Nanobody variants against a Sphingomonas histidine kinase

The surface covered by the binder, a nanobody, was one face of a helix and the neighbouring strand in a Sphingomonas histidine kinase. Small and nonpolar residues lay along the middle of the helix, with charged ones around them.

Target sequence: MFVQPLPGSGLCARDPLIPLPAAWECDLDTNAIRWSPGVYDLFGIPRGAPVTRDDIVAMYTPESRGLLEAVRSRAIAEGGSFTIDVQIQRRDGAVRRMRLTADVQFEQGRPVRLYGTKLDVTDE

Starting binder: QLQLVESGGGLVQAGGSMRLSCAASGSISDILMGWHRQAPGKQRELVAAIKGSLTFYDDSVKGRFTISRDNTKNTVYLQMNSLKVEDTAVYYCARLDYDGDKKWYWGQGTQVTVSS

In silico complex, binder last:
């Protein structure tokens, strides 16, 4: 399944000295992922270019994958938000430290969507 | 089977510090390790986790607790500073079988009691 652009997210900050958090969401029933333009930029992927879930997972470092899954699974099972710093390696080899925030949306007591922001924090 | 034994718990006054240790019976260098806690009448919750150089902290302990590991001693630590009464719980060292069943496997636990 390819990542989909978020509807209505056509504007994004282009100030390279002050990066802004970029929105994302995941449908928990379908696992469909939607990215704002800033998330494509953070991963070094042209905005709206075809990218699969396998491509995204491969860009996370192995250490990051396990830690993120543990924290994500807890949030979905118990409810609640989280913030975690993880590492990705872009296709050009650049390693970026990413601050991922997430919260869980519930409908009728069932978790239906994970959503949040991603921010490049490499230079912090 | 990897055995985990916690130590370092006990009674401490609010505002105090305590260091928990978790001795593993084998190598932990490639294993996601964590500390969970369970307060009376509550569900067990993940407090902190570590894999390689990456760490995670629950918001309730961020800035006060530090997880670390010594791979040469197969030991994981939890440094707890600025302790509060609500930190009172049994603390469990745990490993996540991420490549297998994706479940946590815990030690026996060590009691931490924070008095006001």
């Amino acid at each position: 399944m390819f990542v989909q652009p978020l509807p209505g997210s056509g504007l994004c900050a282009r100030d390279p000295l002050i990066p802004l958090p970029a929105a994302w969401e995941c449908d928990l029933d379908t696992n469909a992922i939607r990215w704002s333009p800033g998330v494509y930029d953070l991963f070094g992927i042209p905005r709206g270019a075809p990218v699969t879930r396998d491509d995204i997972v491969a860009m996370y470092t192995p250490e990051s994958r396990g830690l993120l899954e543990a924290v994500r699974s807890r949030a979905i099972a118990e409810g609640g938000s989280f913030t975690i710093d993880v590492q990705i390696q872009r296709r050009d080899g650049a390693v970026r430290r990413m601050r991922l925030t997430a919260d869980v949306q519930f409908e009728q007591g069932r978790p239906v969507r994970l959503y949040g922001t991603k921010l490049d924090v490499t230079d912090e | 089977q990897l055995q985990l034994v916690e130590s370092g718990g006990g009674l401490v006054q609010a505002g105090g510090s305590m260091r928990l240790s978790c001795a593993a019976s084998g190598s932990i260098s490639d294993i996601l390790m964590g500390w969970h806690r369970q307060a009376p009448g509550k569900q067990r919750e993940l407090v902190a986790a570590i894999k390689g150089s990456l760490t995670f902290y629950d918001d309730s302990v961020k800035g006060r607790f530090t997880i670390s590991r010594d791979n040469t001693k197969n030991t994981v630590y939890l440094q707890m500073n600025s302790l509060k009464v609500e930190d009172t719980a049994v603390y469990y060292c745990a490993r996540l079988d991420y490549d297998g069943d994706k479940k946590w496997y815990w030690g026996q636990g060590t009691q931490v009691t924070v008095s006001s």

All structures and binding changes here were predicted by computation, and none was measured. Numbering runs sequentially along each chain and follows no antibody scheme. Each round was compared with the parent sequence, the best design up to that point.

Round 1 swapped Leu32 to Ile in CDR1, where the leucine rested on target Gly66 and Leu67. The swap weakened predicted binding. No reliable bound structure emerged, so the cause was unclear, though a loss between isomers suggested sensitivity to side-chain shape.

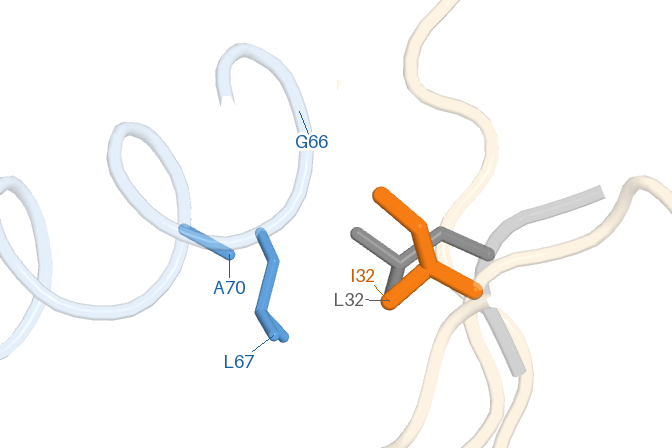
Leu32 to Ile, with the old side chain gray, the new one orange and target Gly66, Leu67 and Ala70 blue. These views use one predicted model apiece and draw its polar contacts as dashes; the text counts only contacts that most of the models share.

Round 2 combined Lys51 to Gly in CDR2 with Leu96 to Phe in CDR3. The lysine had lain against target Glu63, and the leucine against Ala70. Predicted binding improved greatly, and this variant became the parent sequence. Gly51 only grazed Glu63, while Phe96 spread over target Gly66, Glu69 and Ala70. A flat ring probably suited this shallow stretch of helix, and glycine may have eased crowding, but neither swap was tested alone.

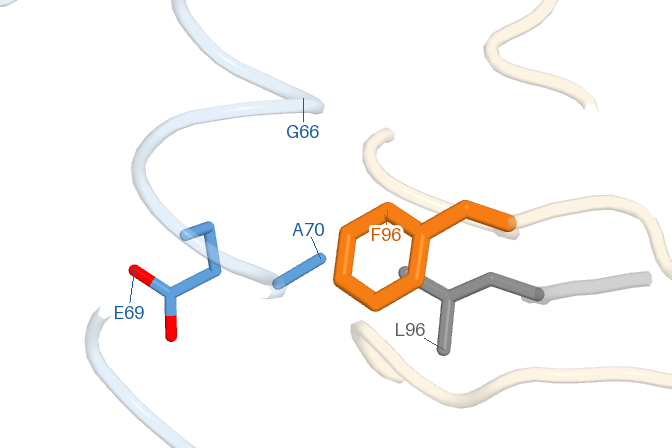
Leu96 to Phe beside target Gly66, Glu69 and Ala70.

Round 3 swapped Phe56 to Tyr in CDR2, whose ring met target Leu67, Val71, Arg74 and Ile84. Given tyrosine, the binder was expected to bind worse. The new ring kept only Leu67 and Ile84, perhaps because its hydroxyl fitted poorly in the greasy seam between helix and strand.

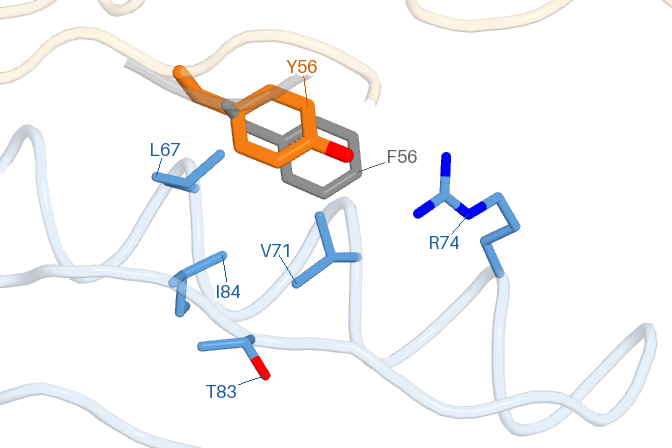
Phe56 to Tyr among target Leu67, Val71, Arg74 and Ile84.

Round 4 swapped Tyr98 to Ile in CDR3, where the tyrosine covered target Arg65, Gly66 and Glu69. Computed affinity fell far below that of the parent sequence. Isoleucine kept Arg65 and Gly66, but both it and binder Lys102 lost Glu69. The shorter, nonpolar chain seemed ill suited to this charged patch.

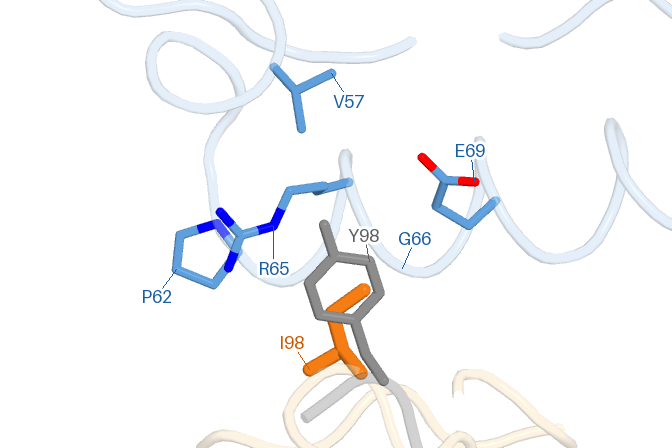
Tyr98 to Ile near target Arg65, Gly66 and Glu69.

Round 5 swapped Leu54 to Lys in CDR2, replacing a side chain that touched target Ser64, Val86 and Gln87. This greatly weakened modelled binding. The binder could not be placed with confidence, although the cost of burying a charge near Val86 was a plausible cause.

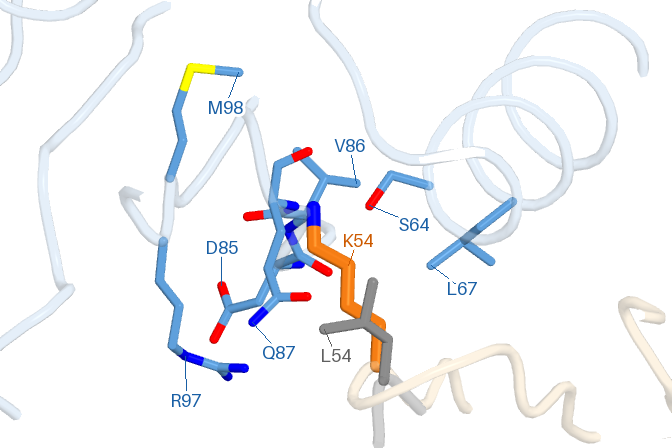
Leu54 to Lys, laid onto the earlier design's pose, near target Ser64, Val86 and Gln87.

Round 6 paired Leu54 to Val with Tyr98 to Asp. The leucine had met target Ser64, Val86 and Gln87, and the tyrosine Arg65, Gly66 and Glu69. Predicted binding was essentially unaffected, and the parent sequence stayed. The binder shifted, putting Val54 against target Glu63 and Leu67, while Asp98 touched Pro62 and formed a salt bridge with Arg65. That charge pair may have offset the lost ring.

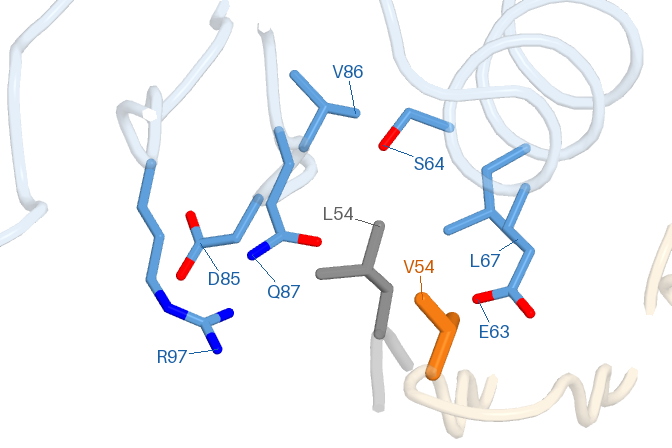
Leu54 to Val near target Glu63, Ser64, Leu67, Val86 and Gln87.

Round 7 swapped Ser29 to Arg in CDR1, where the serine only brushed target Glu63. The variant was expected to bind about as well as before and was not kept. Arginine found no lasting partner, consistent with a position at the fringe of the interface.

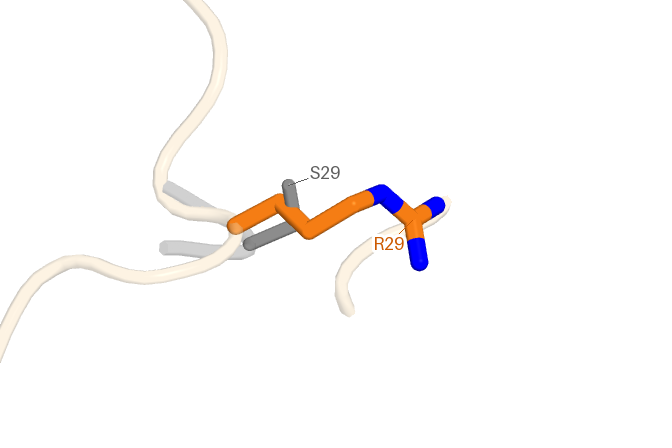
Ser29 to Arg, with no target residue close enough to draw.

Round 8 combined Ala49 to Lys in CDR2 with Phe96 to Glu. The alanine had just reached target Leu67, and the ring had covered Gly66, Glu69 and Ala70. Computed affinity dropped steeply, and no dependable complex was obtained. Lysine beside nonpolar Leu67, glutamate beside acidic Glu69, or both could have been responsible.

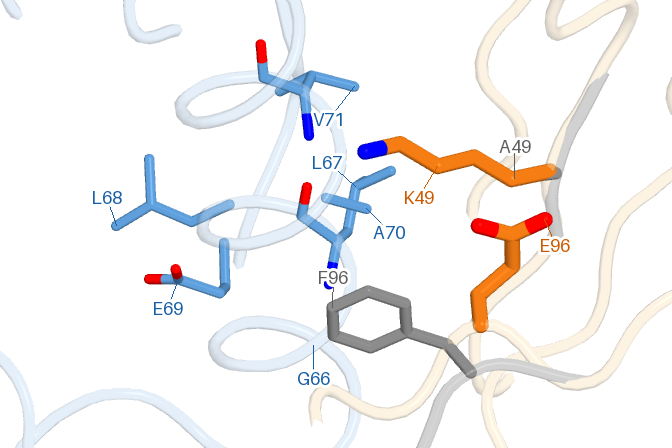
Ala49 to Lys and Phe96 to Glu, laid onto the earlier design's pose, along target Gly66 through Val71.

Round 9 swapped Tyr98 to Asn, removing the ring from target Arg65, Gly66 and Glu69. The swap weakened predicted binding. In a shifted pose, Asn98 touched target Pro62 and hydrogen-bonded to Arg65. A neutral amide probably made up for the ring less well than a charged aspartate could.

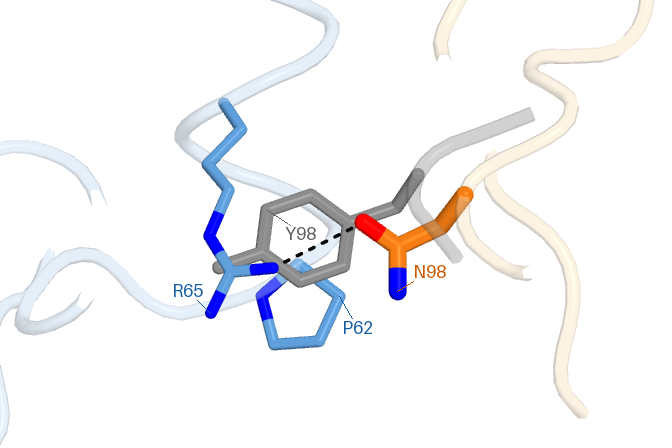
Tyr98 to Asn by target Pro62 and Arg65, with the old binder laid onto the new pose.

Round 10 swapped Lys102 to Tyr in CDR3, where the lysine leaned on target Glu69. Modelled binding suffered. The tyrosine met target Arg65 instead, and the binder shifted, its Leu32 leaving target Leu67. A positive side chain near Glu69 may have helped hold the loop in place.

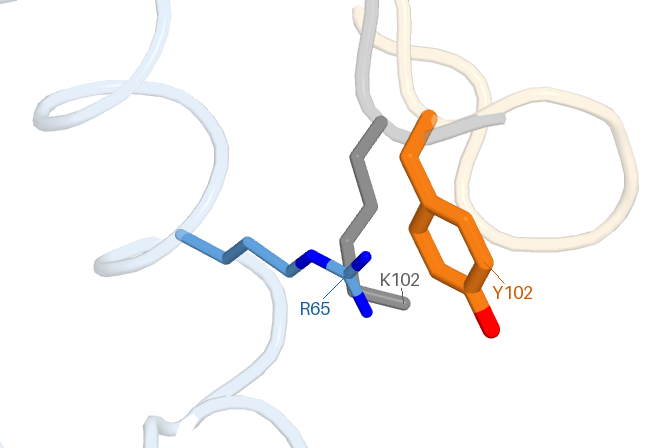
Lys102 to Tyr by target Arg65, with the old binder laid onto the new pose.

Round 11 paired Ser53 to Glu with Phe56 to Leu in CDR2. The serine had skimmed target Arg97, while the ring met target Leu67, Val71, Arg74 and Ile84. With these swaps the binder was expected to bind far worse. Its placement was uncertain. Leucine may have underfilled the seam, but the added charge could also have contributed.

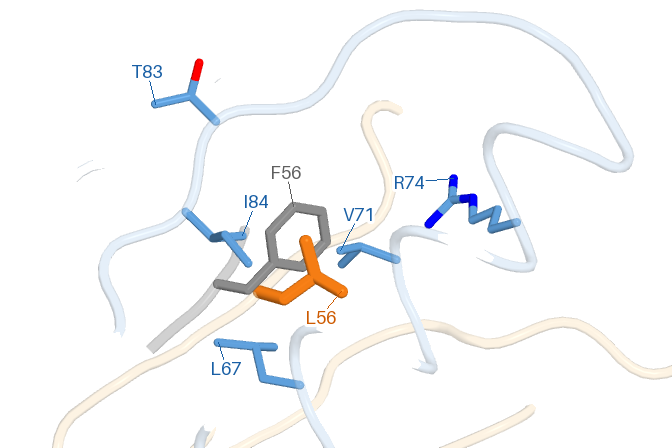
Phe56 to Leu among target Leu67, Val71, Arg74 and Ile84.

Round 12 combined Leu54 to Trp with Asp58 to Ile in CDR2. The leucine had touched target Ser64, Val86 and Gln87, and the aspartate had formed a salt bridge with Arg74. Predicted affinity decreased sharply, and there was no trustworthy pose to inspect. Crowding by tryptophan and loss of the charge pair were both possible causes.

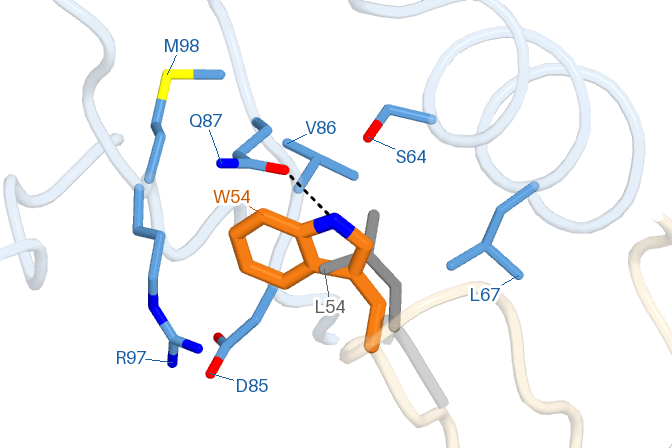
Leu54 to Trp near target Ser64, Val86 and Gln87.

Round 13 paired Leu32 to Gly with Gly52 to Tyr. The leucine had rested on target Gly66 and Leu67, and the CDR2 glycine had scarcely reached Glu63. Together the swaps greatly weakened computed binding, leaving the complex unresolved. One may have opened a gap over the helix, while the other may have added bulk where there was little room.

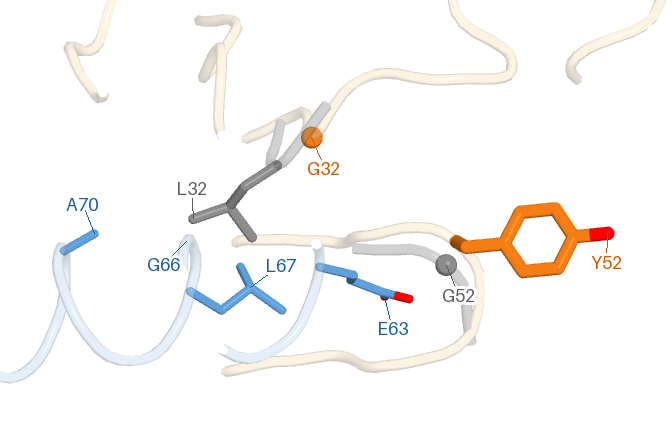
Leu32 to Gly and Gly52 to Tyr near target Glu63, Gly66, Leu67 and Ala70.

Round 14 swapped Trp104 to Val in CDR3, where the indole lay on target Ala70. Predicted binding suffered. Valine made no stable contact, presumably being too short to reach the helix. New backbone hydrogen bonds from binder Gly52 and Ser53 to target Glu63 apparently did not compensate.

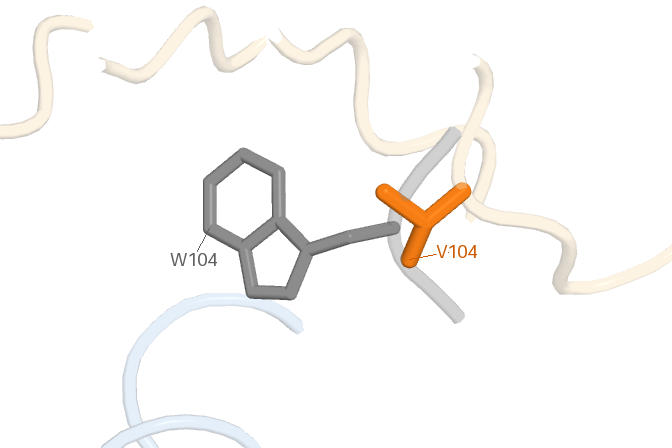
Trp104 to Val, with the old binder laid onto the new pose and no target residue close enough to draw.

Round 15 combined Tyr98 to Asp with Asp101 to Gly in CDR3. The tyrosine had covered target Arg65, Gly66 and Glu69, whereas Asp101 had no regular partner. The variant was expected to bind much like the parent sequence, which was retained. Gly101 stayed free of the target. As in round 6, the pose shifted and Asp98 met target Pro62 and paired with Arg65, again suggesting that a salt bridge could stand in for the ring.

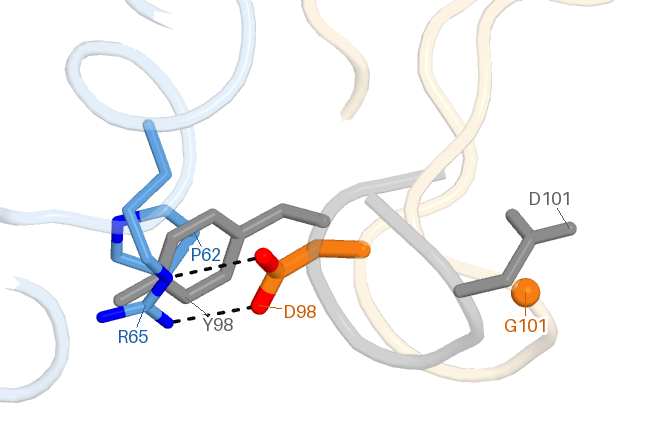
Tyr98 to Asp and Asp101 to Gly with target Pro62 and Arg65, the old binder laid onto the new pose.

Round 16 swapped Leu32 to Val, shortening the side chain over target Gly66 and Leu67. Computed affinity increased, and this variant became the parent sequence. Valine kept both contacts. Binder Ser53 gained hydrogen bonds to target Glu63 and framework Leu46 reached target Val71, while binder Asp30 no longer sat near the like charge of Glu63. Binder Leu54 and Phe56 gave up target Val86 and Arg74, respectively. The smaller residue may have let the loops settle more comfortably, a saving in bulk that isoleucine, tried on the starting design, had not offered.

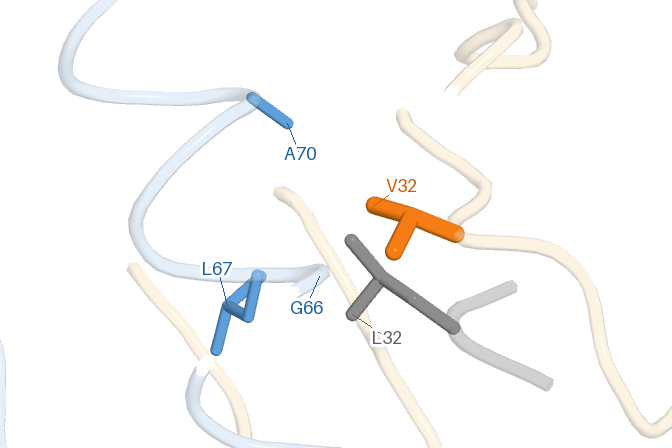
Leu32 to Val beside target Gly66, Leu67 and Ala70.

Round 17 swapped Phe96 to Pro, where the ring now lay across target Glu69, Ala70 and Ser73. This greatly weakened predicted binding, and no convincing pose remained. Proline removed the aromatic face and may also have distorted the CDR3 backbone.

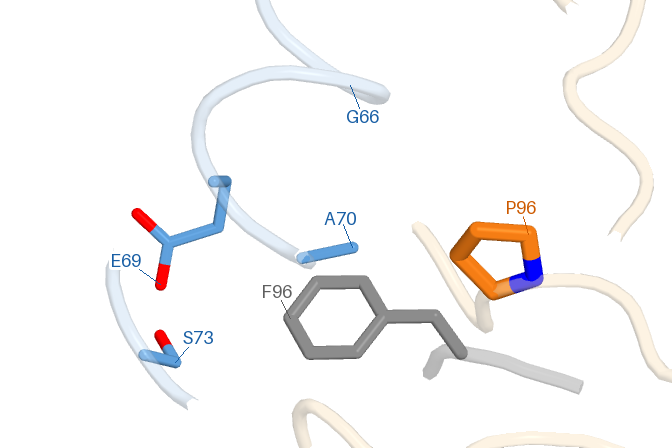
Phe96 to Pro beside target Gly66, Glu69, Ala70 and Ser73.

Round 18 paired Gly51 to Leu with Phe96 to Arg. The glycine had lightly touched target Glu63 and Leu67, and the ring had covered Glu69, Ala70 and Ser73. Modelled binding suffered badly, and the new contacts could not be assigned. Renewed bulk at position 51 or a flexible charge in place of the ring might have prevented a close fit.

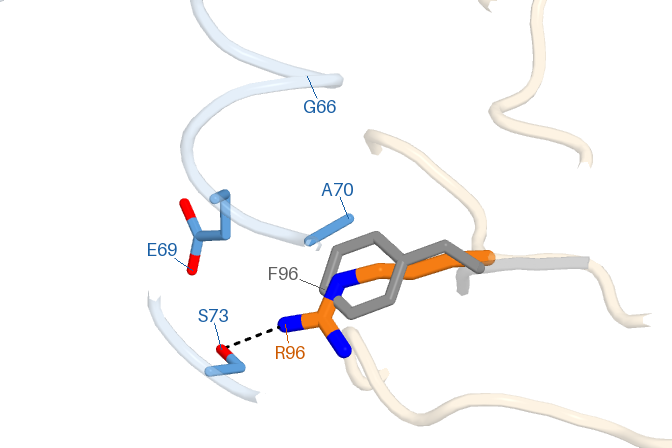
Phe96 to Arg beside target Gly66, Glu69, Ala70 and Ser73.

Round 19 combined Phe96 to Tyr with Tyr98 to Asn. The first ring had met target Glu69, Ala70 and Ser73, and the second Gly66 and Glu69. Given both swaps, the binder was expected to bind worse. Tyr96 lost Ser73, Asn98 hardly reached the helix, and binder Trp104 lost its hydrogen bond to the backbone of target Ala70. Asparagine alone had been unfavorable in round 9, so the effect of the new hydroxyl remained uncertain.

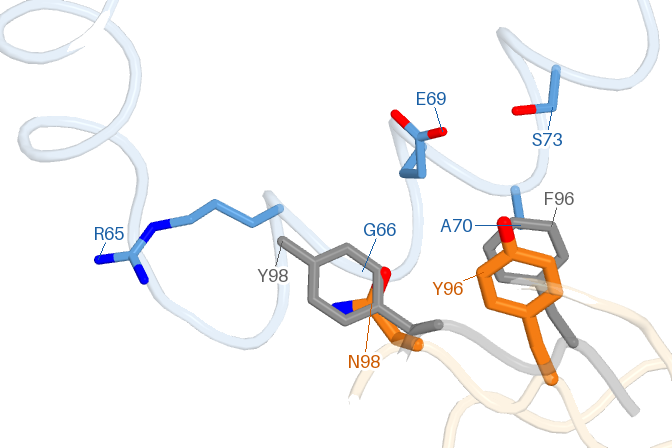
Phe96 to Tyr and Tyr98 to Asn near target Arg65, Gly66, Glu69, Ala70 and Ser73.

The best design overall came from round 16 and carried Leu32 to Val, Lys51 to Gly and Leu96 to Phe. It was predicted to bind far better than the start, with a confidently modelled interface.

Final binder: QLQLVESGGGLVQAGGSMRLSCAASGSISDIVMGWHRQAPGKQRELVAAIGGSLTFYDDSVKGRFTISRDNTKNTVYLQMNSLKVEDTAVYYCARFDYDGDKKWYWGQGTQVTVSS

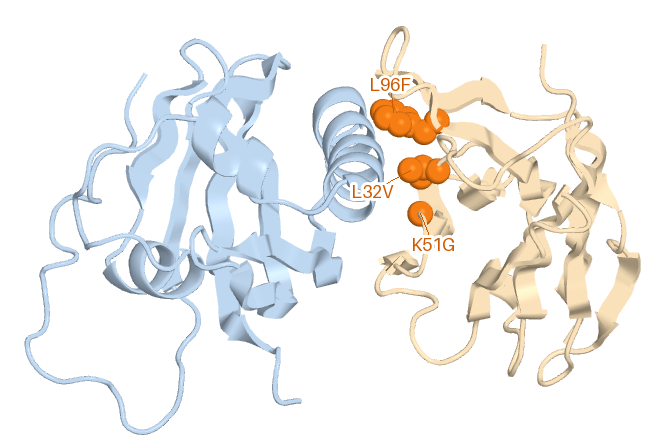
The final complex, with the target pale blue, the binder pale orange and side chains that differ from the start as orange spheres.

Against this target, the predictions favored aromatic CDR3 residues laid along the helix: Phe96 over target Glu69, Ala70 and Ser73, Tyr98 over Gly66 and Glu69, and Trp104 on Ala70, supported by Lys102 beside Glu69. Variants with aspartate at binder position 98, paired with target Arg65, only broke even. Elsewhere on the binder, they favored a compact nonpolar valine at 32, phenylalanine at 56 against target Val71 and strand residues Phe82 through Ile84, and a modest aliphatic side chain at 54, with Ser53 hydrogen-bonding to target Glu63. Glycine at 51 belonged to the preferred combination, though its own share was unknown.

The predictions argued against a hydroxyl at binder position 56, lysine at 54, and shorter neutral side chains at 98 or 104. They also disfavored proline at 96 and, on the weaker evidence of paired swaps, a charge there or added bulk at 49, 51, 52 and 54.